# Designing a minibinder against a Methylobacterium YtxH domain-containing protein

The target was a YtxH domain-containing protein from Methylobacterium.

Target sequence: MNQNNEPPLDELTRLHAKTVAIGIVLGALIGRLAEESPEIREDVQQDVARILATMPAESPSEELVTAEVKRAAQILTSVSNA

Starting binder sequence: MSEEEFEEIKEFAEEPLIELVREKLKGKKYEKVAEEIIEIIKKNGKLSAEKLVQVIALVRVLEKLPEEEKKELIEFIINELEN

This is the structural model for those sequences.
Amino acid sequence: MNQNNEPPLDELTRLHAKTVAIGIVLGALIGRLAEESPEIREDVQQDVARILATMPAESPSEELVTAEVKRAAQILTSVSNA
Amino acid sequence: MSEEEFEEIKEFAEEPLIELVREKLKGKKYEKVAEEIIEIIKKNGKLSAEKLVQVIALVRVLEKLPEEEKKELIEFIINELEN
């Protein structure tokens, strides 16, 4: 019995790992670019806020999603290369 | 009022996100890049909070990168999302 040819529930984990990898690369690039263009961090945050402003926040679950998006933006724009 | 979740993000945020991409990557030089990013947005099933933020950040990073690094980043993103 071999496990080599089956991607079971691990496929969902791999998709999450790919999302994490993309975030790490983008965060590192933002950190590098911010040394010459420090406005990039604020620009990302402002764009996030603009898109969030188009969403209704009428339920607790919508407020939770909004908070999750804001936290994701804060994490991504706070990556430091030091 | 319903319950939900990440499907509500996709329903409301997809069009504003596409407009942001088109606006920021305007110009003949970036037209194909913008269309590829838009197809990535449309092809992903559920638009999670992380993916929404990543697309926004990608657009801003692409504005600042030299063209050679820009192409490499786009190829990386496409390869990760498609496989």

All structures and outcomes here were computed, and none was confirmed by experiment.

## The first and fourth helices

The first design made the swap L17A in the binder's first helix, where leucine had packed against target I51. It ranked level with the starting binder, which remained the reference, the best design so far and the basis for each new swap. Alanine kept no steady contact, suggesting that this hydrophobic contact was dispensable.

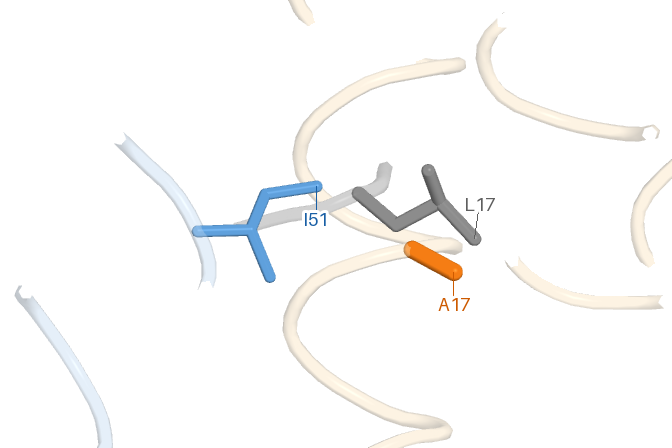
L17A beside target I51, with the old side chain gray, the new one orange and target residues blue. Throughout, dashed lines are the polar contacts of just the one model drawn; the text counts only contacts that most of the models share.

The next design paired L17W with E80W in the fourth helix, whose glutamate had rested on target I22. Predicted affinity hardly moved, and neither swap was kept. W17 still touched I51, while W80 covered target K18, A21 and I22 and hydrogen-bonded to the K18 backbone. Binder I77 lost I22, so the added bulk may merely have traded contacts.

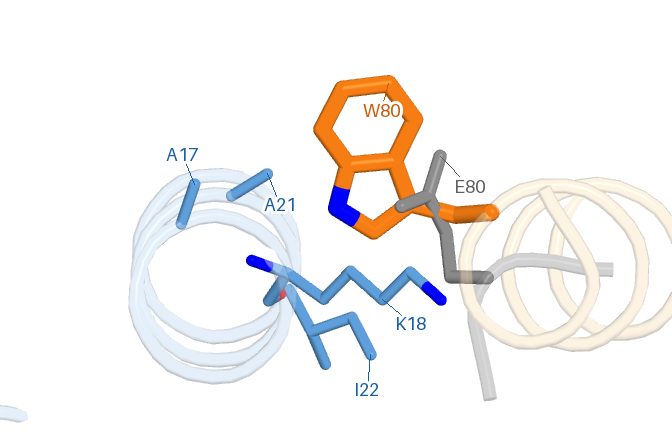
E80W with target K18, A21 and I22.

E69N and E80D altered two fourth-helix glutamates, one salt-bridged to target R32 and the other lying against I22. The design ranked about the same and was set aside. N69 had no stable partner, whereas D80 retained I22 and hydrogen-bonded to target T19. Either the salt bridge mattered little or other changes offset its loss.

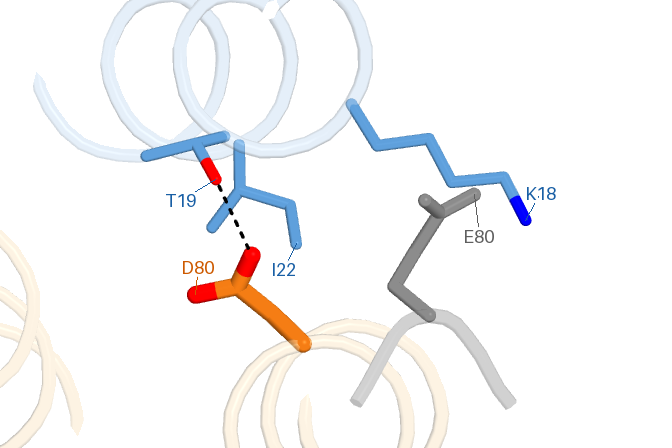
E80D near target K18, T19 and I22, with the old binder laid onto the new pose.

L20V and I77G shortened a first-helix residue touching target D47 and I51 and a fourth-helix residue touching I22. Together they were computed to be unfavorable. V20 reached only I51, and G77 made no lasting contact. Lost packing and glycine's tendency to destabilize helices could both have contributed.

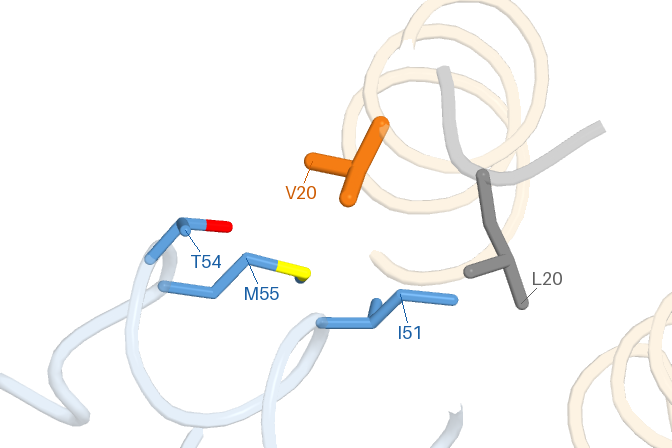
L20V near target I51, T54 and M55, with the old binder laid onto the new pose.

## The third helix and the first

Q54F and L58H were made together in the binder's third helix. Q54 had hydrogen-bonded to the backbone of target T19 and lain against I22, G23 and L26, and L58 had also touched L26. Predicted affinity fell sharply, and the complex could not be modelled with confidence. Phenylalanine cannot supply that hydrogen bond, and histidine brings polarity to a hydrophobic surface, so either might have been responsible.

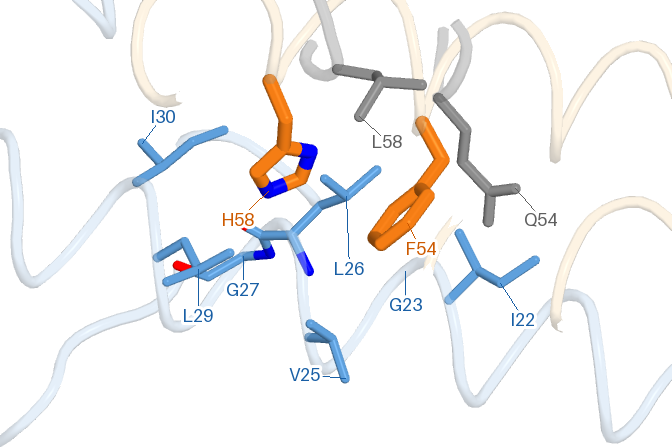
Q54F and L58H near target I22, G23 and L26, with the variant laid onto the earlier design's pose.

Another design combined P16G in the first helix with K51L in the third. The proline had only grazed target I51 and T54, and the lysine had grazed T19. This was a better predicted binder and became the reference. G16 had no steady contact, L51 packed against T19, and binder K24 gained a salt bridge to target D47. Removing proline may have relaxed the helix, and leucine may have suited threonine's methyl group, but their effects were not separated.

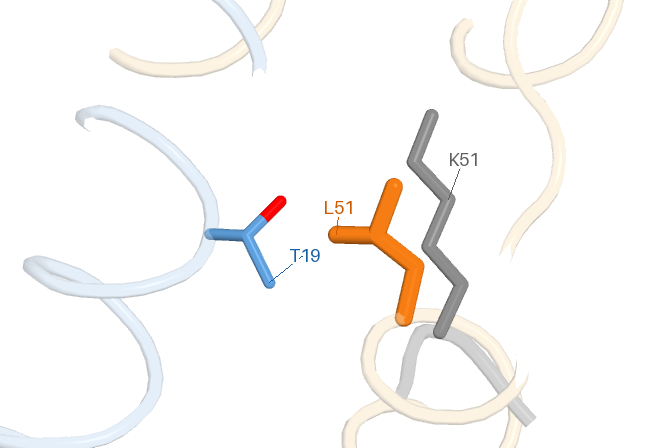
K51L beside target T19.

E15Y replaced a first-helix glutamate that had no regular contact with the target. Predicted affinity rose, and the swap joined the reference. Tyrosine made no steady contact either, so the contacts did not explain the gain.

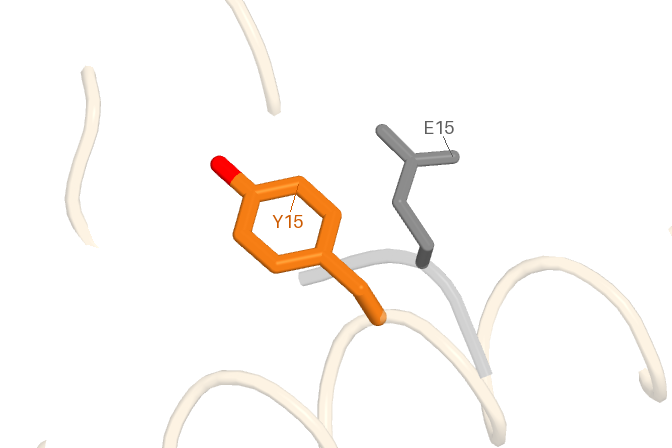
E15Y, with no target residue close enough to be drawn.

## The binder's ends and loops

Near the binder's N-terminus, F6E replaced a ring that lay against target P60, S61 and L64. The ranking was essentially unchanged, and F6 stayed. Glutamate hydrogen-bonded to S61 through both side chain and backbone, perhaps compensating for the lost packing.

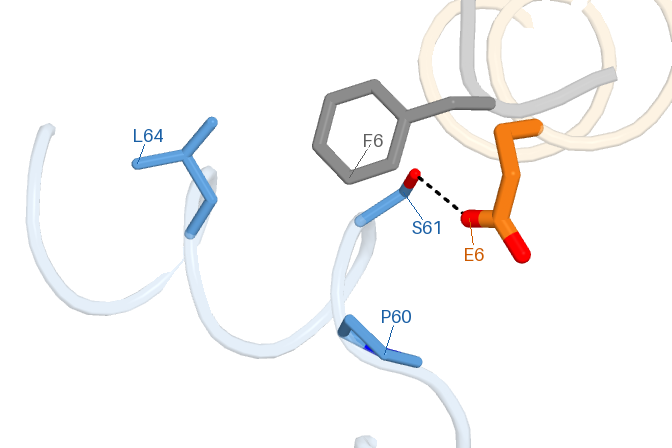
F6E with target P60, S61 and L64.

S48Y changed a serine in the loop before the third helix, where it had brushed target T19. The swap was predicted to impair binding. Tyrosine found no stable partner, the pose shifted, and binder F6 and I9 lost target S61. A small polar residue may have helped shape this loop or cap the helix.

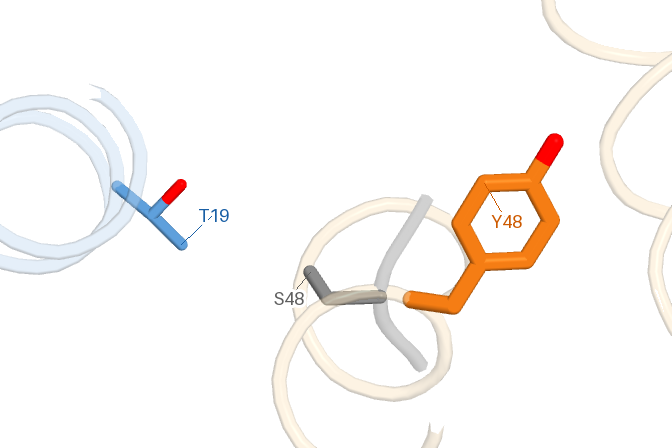
S48Y near target T19.

At the binder's C-terminus, N83I replaced an asparagine in marginal contact with target K18. The result was a far poorer predicted binder. Isoleucine made no steady contact, while distant binder residues lost partners: F6 left target S61 and L64, and K24 left D47. The local contacts did not account for so large an effect.

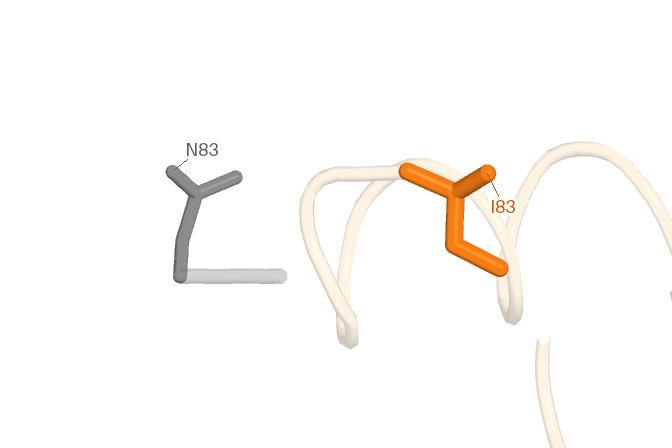
N83I, with the old binder laid onto the new pose and no target residue close enough to be drawn.

## Along the third and fourth helices

E80I revisited the binder glutamate resting on target I22. It was computed to be neutral and was not kept. Isoleucine touched both K18 and I22 of the target. With the tryptophan and aspartate designs, this suggested a position tolerant of varied size and charge.

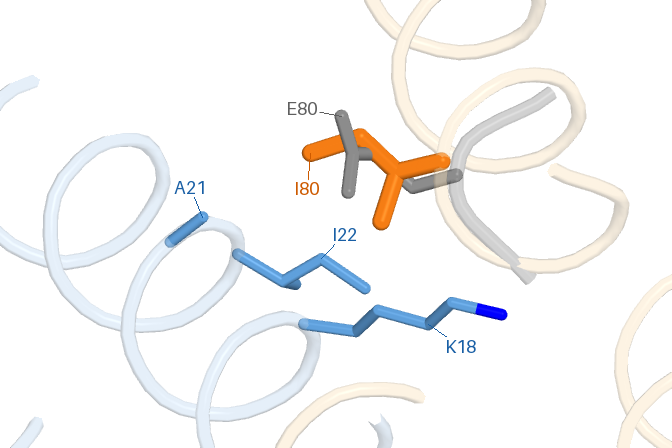
E80I with target K18, A21 and I22.

F6L was paired with V53F. The binder's F6 had covered target P60, S61 and L64, while V53, in the third helix, had sat against V69, A72 and A73. The design ranked far worse. L6 lost steady contact, whereas F53 kept the valine's partners and added target V48, I51, L52 and L76; binder A57 lost target V44. Since position 6 had tolerated glutamate, crowding by F53 seemed the likelier cause, although it was not tested alone. More contacts did not mean a better predicted fit.

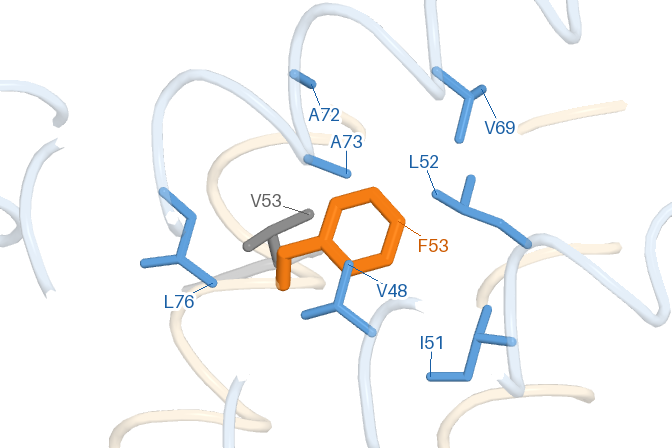
V53F among target V48, I51, L52, V69, A72, A73 and L76.

R60V removed a third-helix arginine that packed against target D43 and V44 and formed salt bridges with D43 and D47. Predicted affinity fell. Valine touched target I40, D43 and V44 but could not pair with the aspartates, so this acidic patch probably favored a long, positive side chain.

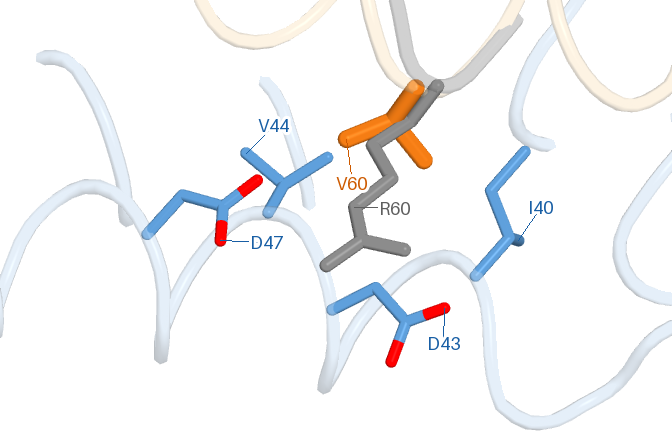
R60V with target I40, D43, V44 and D47.

L73F and L81K changed fourth-helix leucines that had contacted target L26 and L29, and target I22, respectively. The pair was computed to be strongly unfavorable. F73 added target V25, K81 made no stable contact, and the binder shifted its pose. Extra bulk at 73, charge in place of hydrophobic packing at 81, or both may have unsettled it.

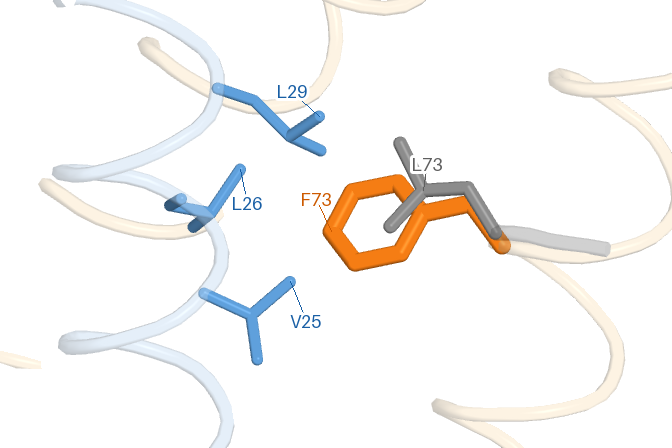
L73F against target V25, L26 and L29.

L51R exchanged the binder leucine packed against target T19 for arginine. Predicted binding was about the same, so leucine stayed. R51 hydrogen-bonded to T19, suggesting that this threonine could accept either a polar or a nonpolar partner.

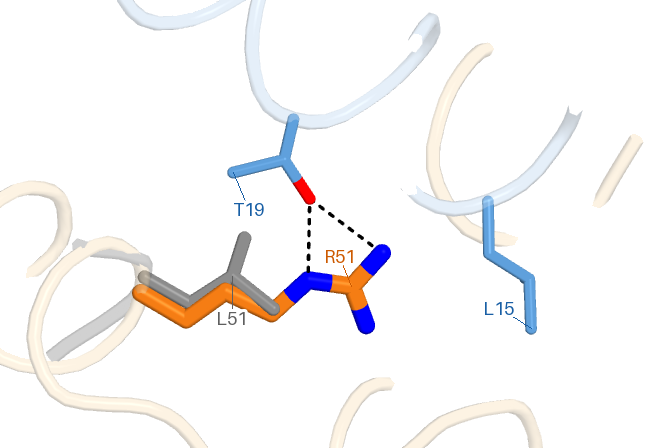
L51R near target L15 and T19.

Q54L, made alone, replaced the binder glutamine that hydrogen-bonded to the target T19 backbone and touched I22 and L26. It ranked worse. Leucine packed against the same residues, but the hydrogen bond was gone and the pose shifted. As the phenylalanine design had also suggested, the amide might have held the helix in register.

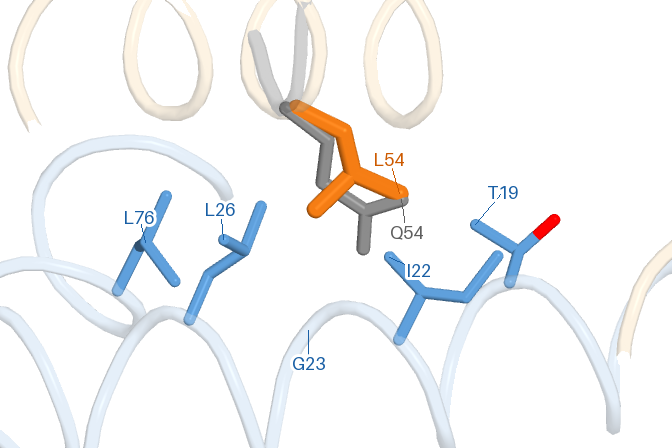
Q54L with target T19, I22, G23 and L26.

A57Y enlarged a third-helix alanine that sat against target V44. It was predicted to impair binding severely, and no reliable bound arrangement emerged. The helices probably approached too closely here to admit an aromatic ring.

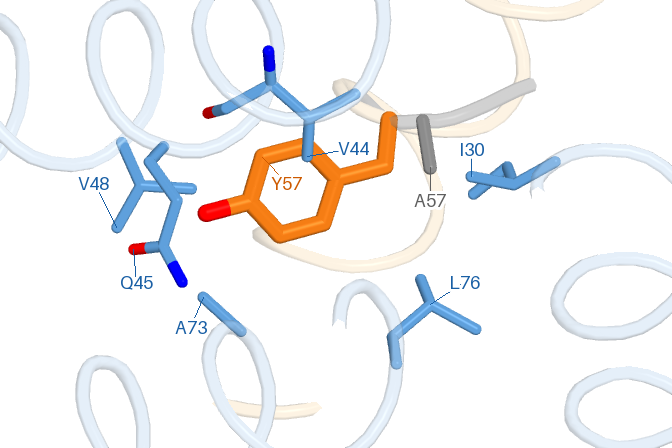
A57Y near target I30, V44, V48 and L76, with the variant laid onto the earlier design's pose.

## The first helix beside target D47 and R50

K24V replaced a binder lysine that touched target D47 and I51 and formed a salt bridge with D47, but also lay near the positive R50. Predicted affinity rose, and the swap was kept. Valine packed against D47, R50 and I51, and binder E80 gained a salt bridge with target K18. Relief of repulsion may have outweighed the lost pairing with D47, although binder K28 now lay near R50.

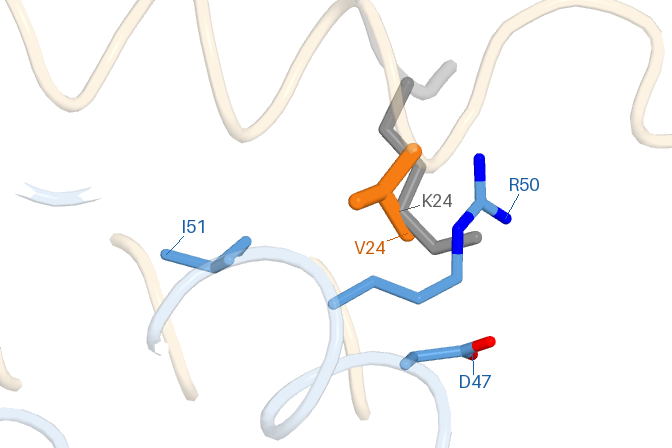
K24V with target D47, R50 and I51.

## The resulting interface

The best design carried E15Y, P16G, K24V and K51L. It ranked far better than the start, and its interface was predicted with confidence.

Final binder sequence: MSEEEFEEIKEFAEYGLIELVREVLKGKKYEKVAEEIIEIIKKNGKLSAELLVQVIALVRVLEKLPEEEKKELIEFIINELEN

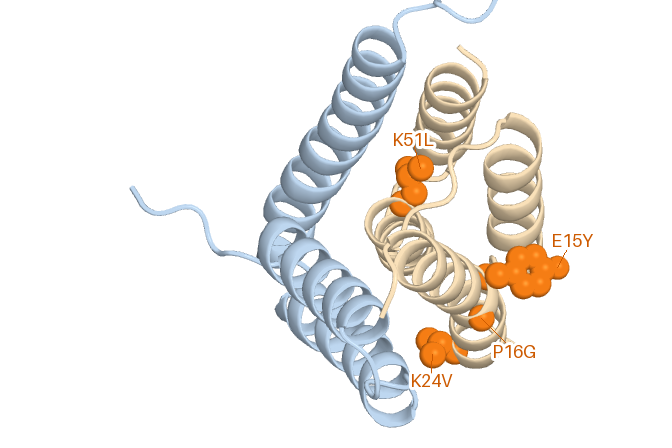
The final complex, with the target pale blue, the binder pale orange and side chains that differ from the start as orange spheres.

The predictions favored an interface carried by the binder's third helix: an amide at 54 for the target T19 backbone, a small residue at 57 against V44, and arginine at 60 for the acidic patch around D47. Less certainly, because the evidence came from paired swaps, they favored compact valine at 53 and aliphatic residues at 20, 58, 73, 77 and 81, facing target I51, L26, L29 and I22.

At the margins, they preferred valine to lysine at binder position 24, near target R50, and tyrosine at 15, with G16 and L51 supported as a pair. Binder positions 6, 17, 51 and 80 appeared tolerant. The predictions argued against large rings in the tightly packed center, against trading the polar contacts of Q54 or R60 for hydrophobic ones, and against bulky or hydrophobic replacements for S48 and N83, however slight their contacts looked.